Client: My target is the S1 motif domain of small ribosomal subunit protein bS1c from Porphyra purpurea: GDIVAGTIFSFELNGVLVDIGTPVSAYLPIQEVSSNQELNNFNSLNINDTREFFLLDYNVESRQLILSIR

My starting design is a 93-residue minibinder: ELARLLREVAKDPDYRRAARVIRRRYRRFRARPITDPAALTRLINDFAQFQFNTNAASLVTDDPVQRRLARRLVRVLARTLRRYRRVLRRLRQ

Backbone model:
């Protein structure tokens, strides 16, 4: 999958909103975070963090790009 | 109720630092409510970040006692966040 740089700007209960420099919304679901053993430690993701994400898919219903961090 | 849950979850080393920070900010806001919308937005973001991380940890923990505590904390944080977001909307009118 493609790698994109993005900045975390908001947290929801079940996901993280990420700005990847486009008008299209980008979203990191909690399932993609909780499955990553390196991020099972508390406080690994923070507001305004800029980091690389994997681009997994586009959700037609939510009109969001779906990200992962592995 | 939130302050008590934060003390309980702080007994877990994984939560300790974050829970202590959130508890301090919660107490400060109760003592002196924030009237600056930008400062309140930052507080809301910090609480939402803590809620997400708590929820994520609850999905992978093998300890059912810790999982139950984390899930209760997530629910109480949801109520607190709704209240703070309501305050923010009033400040922006």
């Amino acid at each position: 999958g493609d790698i994109v740089a993005g900045t975390i700007f908001s947290f929801e209960l079940n996901g993280v909103l990420v700005d990847i420099g486009t008008p299209v919304s980008a979203y990191l679901p909690i399932q993609e975070v909780s499955s990553n053993q390196e991020l099972n430690n508390f406080n690994s993701l923070n507001i305004n963090d800029t980091r690389e994400f994997f681009l997994l898919d586009y959700n037609v219903e939510s009109r969001q790009l779906i990200l992962s961090i592995r | 109720e939130l302050a008590r849950l934060l003390r309980e979850v702080a007994k877990d080393p994984d939560y300790r630092r974050a829970a202590r920070v959130i508890r301090r900010r919660y107490r400060r806001f109760r003592a002196r409510p924030i009237t600056d919308p930008a400062a309140l937005t930052r507080l809301i973001n910090d609480f939402a970040q803590f809620q997400f991380n708590t929820n994520a940890a609850s999905l992978v923990t093998d300890d059912p006692v810790q999982r139950r505590l984390a899930r209760r904390l997530v629910r109480v944080l949801a109520r607190t966040l709704r209240r703070y977001r309501r305050v923010l909307r009033r400040l922006r009118q």

How does it sit?

Consultant: Every structure and binding outcome here is a computed, presumably reasonable guess rather than a measurement. The binder leans mainly on its helix 3. Its F52 nestles among target F11, N14, G15, V16, I30 and V33. Its N55 hydrogen-bonds to target N14 and the L13 backbone, and its Q49 to target N46 and the L45 and I47 backbones. From helix 2, binder Y15 and A18 rest against target F42.

Client: Would the binder mutation F52S make binding worse or better?

Consultant: Far worse, as predicted, with no reliable pose. Small, polar serine probably cannot fill the largely hydrophobic patch the ring occupies.

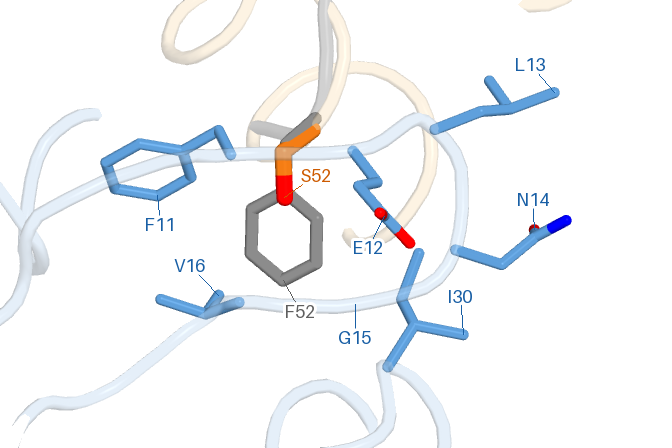
F52S overlaid on the earlier pose near target F11, V16 and I30, with the old side chain gray, the new orange and target residues blue. Here and below, any dashes link polar atoms that lie close in one sampled model; the text goes by what most predictions agree on, which may be fewer bonds.

Client: Is binding lower or higher after N55W?

Consultant: Predicted binding is much lower. Tryptophan still touches target L13 and I30 but forfeits asparagine's hydrogen bonds, and binder Q49 loses its bond to target L45.

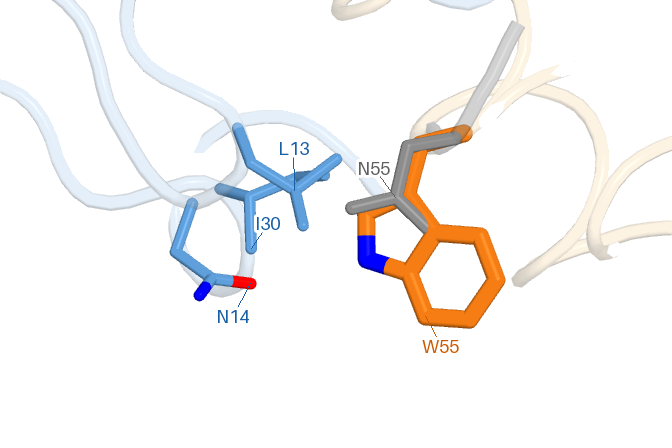
N55W beside target L13, N14 and I30.

Client: Is the F52L variant a stronger binder than the best design so far?

Consultant: No, it is predicted to be weaker. Leucine keeps target F11 and I30 and reaches F42, but loses V16 and V33. Being hydrophobic is apparently not enough.

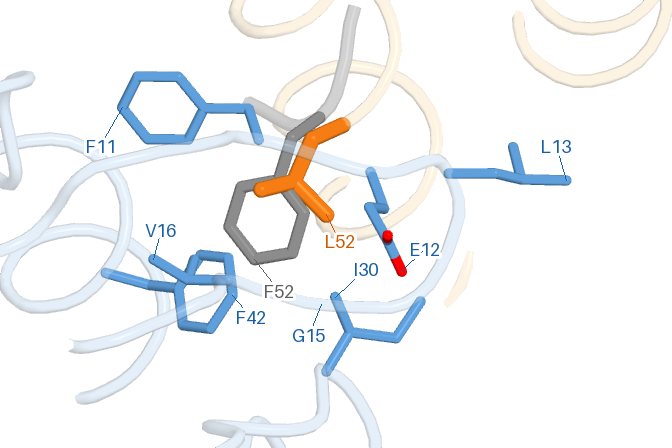
F52L with target F11, V16, I30 and F42.

Client: Is V74F likely to make the binder stickier?

Consultant: No, it is expected to be far less sticky, and no dependable pose emerges. This helix 4 valine only grazes target L13, so perhaps there is little room for a ring.

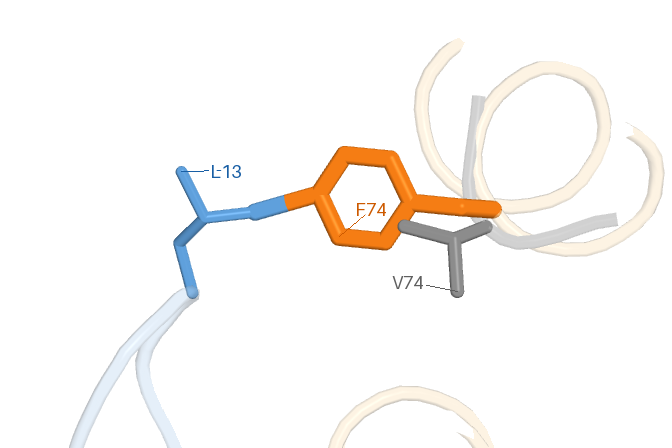
V74F near target L13.

Client: The N55V variant and the best design so far bind about equally. True or false?

Consultant: False; its modelled binding is far worse. Valine retains target I30 but loses the L13 packing and the hydrogen bonds. Its branching near the backbone may also suit the helix poorly.

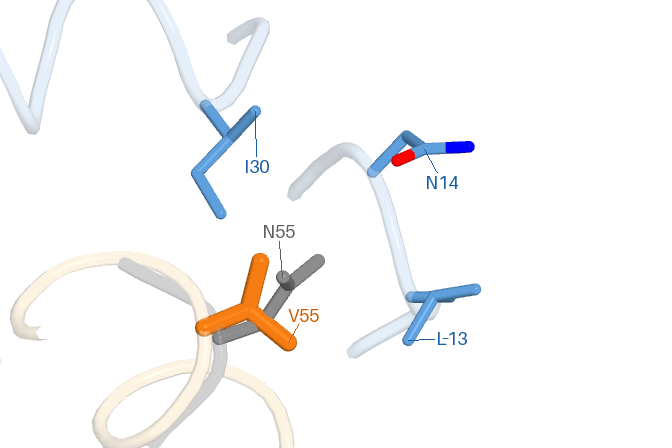
N55V beside target L13, N14 and I30.

Client: Is A18K affinity-enhancing, affinity-reducing or neutral?

Consultant: Neutral, by prediction. Alanine rests on target F42, whereas lysine only brushes F42, N43 and N46, suggesting that alanine's contact matters little.

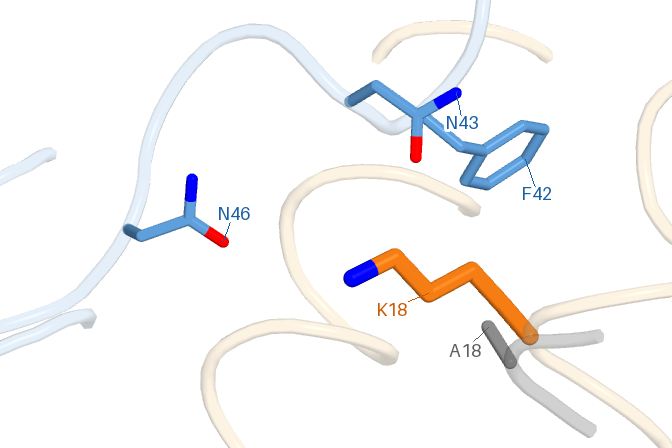
A18K with target F42, N43 and N46.

Client: Hypothetically, would D14T worsen or improve binding?

Consultant: Neither, in the prediction. A glancing contact with target F42 gives way to one with L39, as might happen at a tolerant rim.

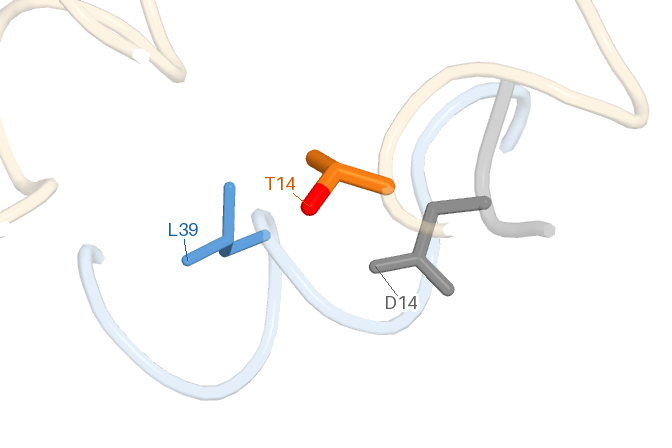
D14T near target L39.

Client: Does F52E leave binding lower or higher?

Consultant: Computed binding is far lower, without a trustworthy pose. Burying a charge where the ring meets target F11, V16 and I30 is probably costly.

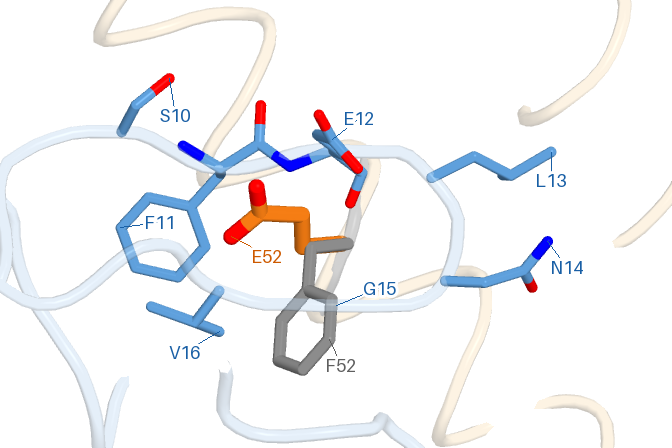
F52E overlaid on the earlier pose near target F11, G15 and V16.

Client: Does the A31R variant bind more strongly?

Consultant: No, it is predicted to be equivalent. Neither side chain at this helix 2 position keeps a lasting contact with the target.

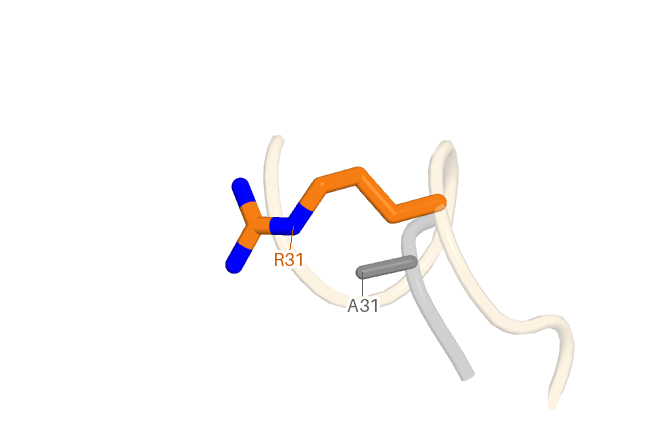
A31R, with no target residue close enough to draw.

Client: Is F52M likely to be stickier?

Consultant: No, less sticky is the expectation. Flexible methionine holds target F11, G15 and V16 but misses N14, I30 and V33, seemingly lacking the ring's breadth. Binder Q49 also lets go of target N46.

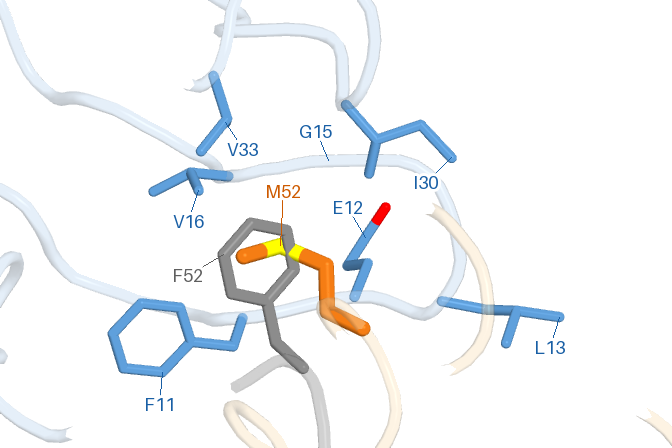
F52M with target F11, V16, I30 and V33.

Client: True or false: N55R leaves binding about the same?

Consultant: False; predicted binding is worse. Arginine keeps asparagine's packing and hydrogen-bond partners. Binder F52 loses touch with target N14, but the contacts do not clearly explain the decline.

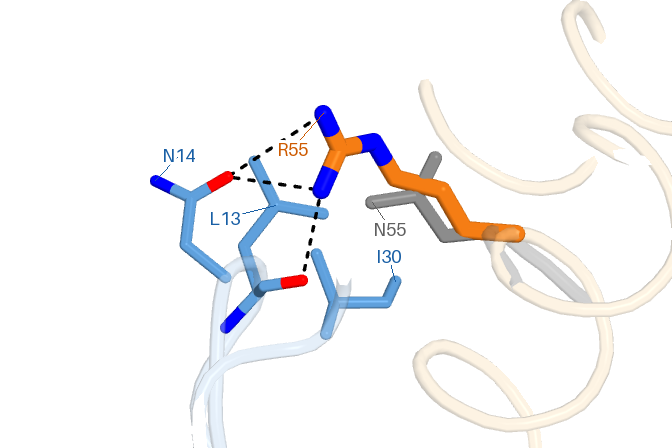
N55R beside target L13, N14 and I30.

Client: How would you classify N55L?

Consultant: Affinity-reducing, as modelled. Leucine still lies against target L13 and I30, so the missing hydrogen bonds to target N14 and the L13 backbone are the likely cost.

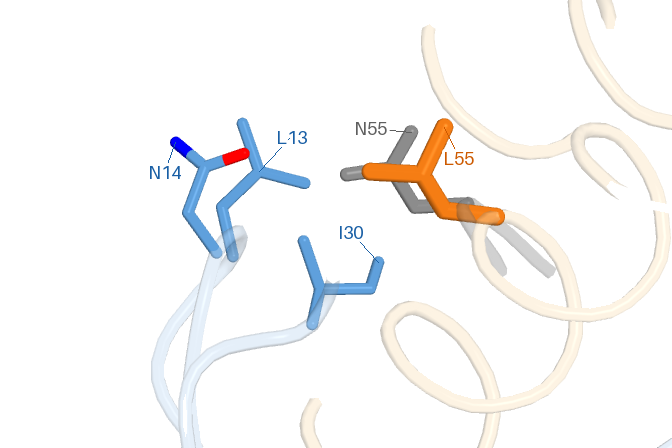
N55L beside target L13, N14 and I30.

Client: Would R85I make this a worse binder or a better one?

Consultant: Neither, by prediction. Neither residue steadily engages the target from this spot on helix 4. Binder Y15 and A18 slip off target F42, without evident penalty.

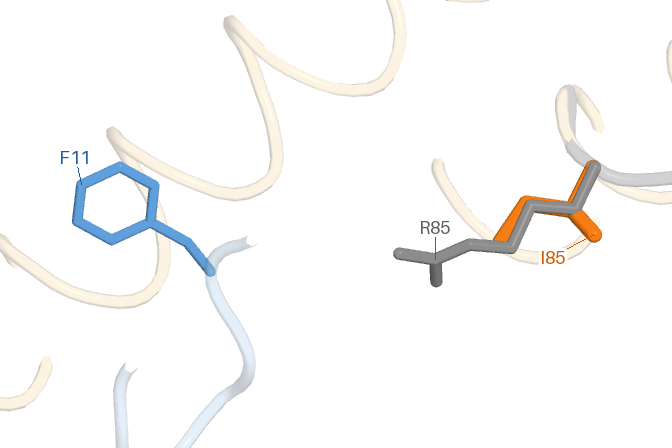
R85I with target F11.

Client: Is binding lower or higher after A18P?

Consultant: Predicted binding is higher, so this replaces the starting design as the best design so far. Proline gives up alanine's contact with target F42. Binder Y15 moves from target F42 to L39, while binder F52 gains target F42 and binder N53 gains target N43, although binder Q49 loses its bond to target I47. Proline often bends helices, so the benefit may come indirectly from reshaping helix 2.

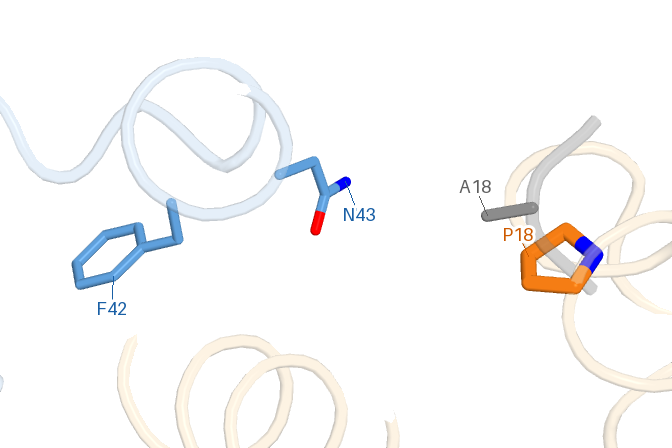
A18P near target F42 and N43.

Client: With A18P carried forward, does F52I give a stronger binder?

Consultant: No, a far weaker one is predicted. Isoleucine trades target V16, I30 and L45 for E12 and L13, and binder N55 loses its bond to target N14. The branched shape seems a poor substitute for a flat ring.

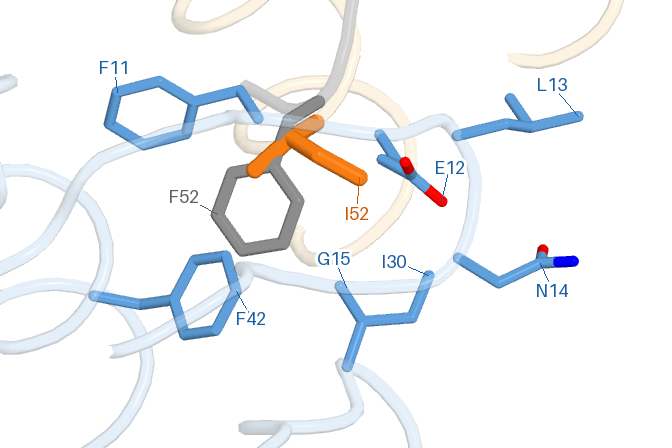
F52I with target F11, E12, L13, I30 and F42.

Client: Is Y15S likely to add stickiness?

Consultant: No, a large loss is expected. Tyrosine leans on target L39, while serine finds no lasting partner. The pose shifts, and binder F52 and N53 lose target F42 and N43 respectively, suggesting that the tyrosine helps position the binder.

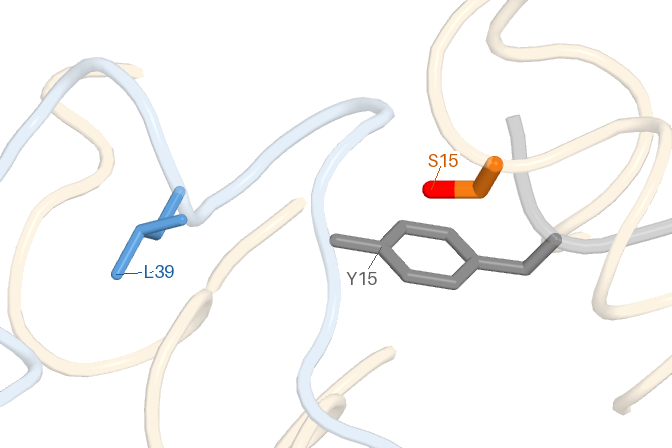
Y15S near target L39.

Client: Added to A18P, V74F leaves binding about equal. True or false?

Consultant: False; computed binding is far worse. Both side chains meet target L13, but binder Q51 loses that residue and binder Y15 loses target L39. The extra bulk may unsettle the fit.

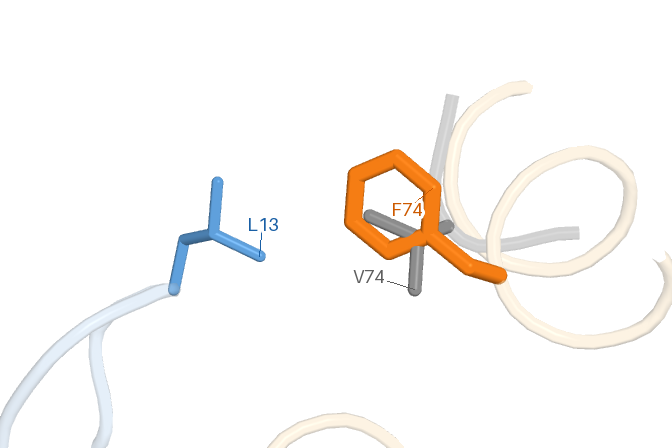
V74F beside target L13.

Client: Does Q49R enhance affinity, reduce it or leave it alone?

Consultant: It enhances predicted affinity, giving the best design so far. Arginine keeps glutamine's packing against target F11 and its hydrogen bonds to N46 and the L45 backbone, and adds N46 packing and a bond to the F42 backbone. The pose shifts, bringing binder Y15, P18 and F50 onto target F42 as binder F52 leaves it. Arginine's reach and hydrogen-bond donors plausibly suit this loop's backbone carbonyls.

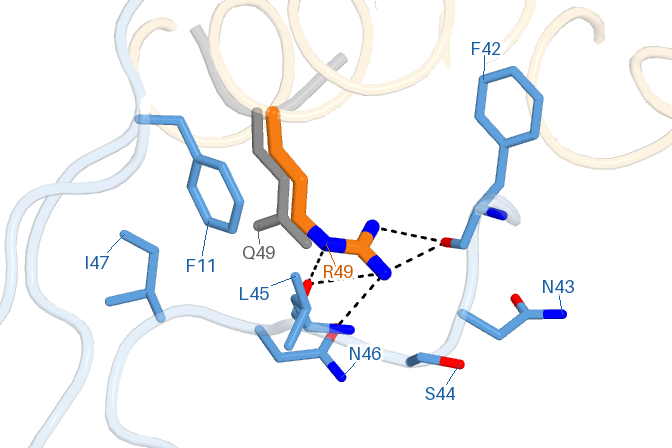
Q49R with target F11, F42, L45 and N46.

Client: Keeping A18P and Q49R, would Y15E make binding worse or better?

Consultant: Far worse, as modelled. Tyrosine lies against target F42, whereas glutamate makes no sustained contact, and the backbone of binder A56 loses its bond to target N40. As with serine, losing the ring is the likely cause.

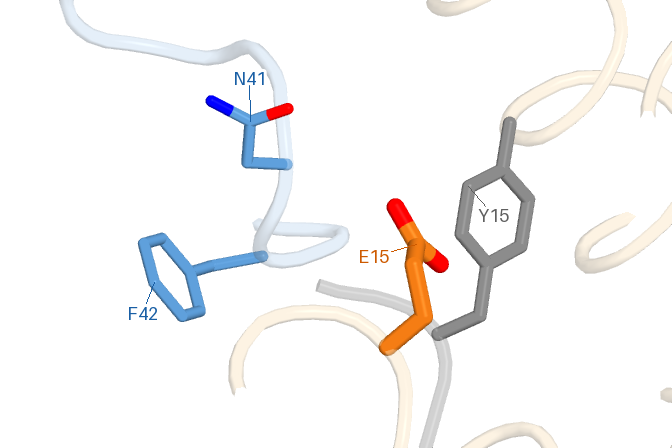
Y15E near target N41 and F42.

Client: Which design is best overall?

Consultant: The one carrying A18P and Q49R, which has a confidently modelled interface and is predicted to bind far better than the start: ELARLLREVAKDPDYRRPARVIRRRYRRFRARPITDPAALTRLINDFARFQFNTNAASLVTDDPVQRRLARRLVRVLARTLRRYRRVLRRLRQ

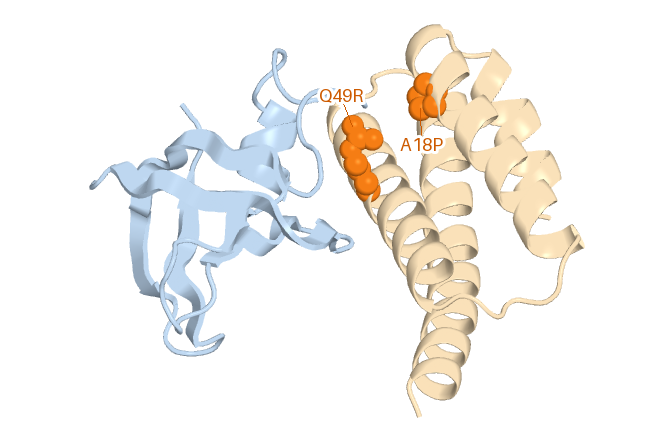
The final complex, with the target pale blue, the binder pale orange and the A18P and Q49R side chains as orange spheres.

Client: What does this target want from a binder?

Consultant: The predictions favor a helix that sets an aromatic ring between hydrogen-bonding side chains. At binder position 52, phenylalanine covers target F11, G15, V16, I30 and V33, and every replacement tried falls short, even the hydrophobic ones. At 55, they favor asparagine, bonding to target N14 and the L13 backbone, and at 49, arginine, reaching the target loop from F42 to N46.

On the binder's helix 2, they favor tyrosine at 15 and proline at 18, both finally resting on target F42, though proline's benefit first appears without that contact. Binder positions 14, 31 and 85 tolerate the mutations tried but gain nothing. The predictions argue against serine or glutamate at 15 or 52, hydrophobic residues or arginine at 55, and a bulky ring at 74.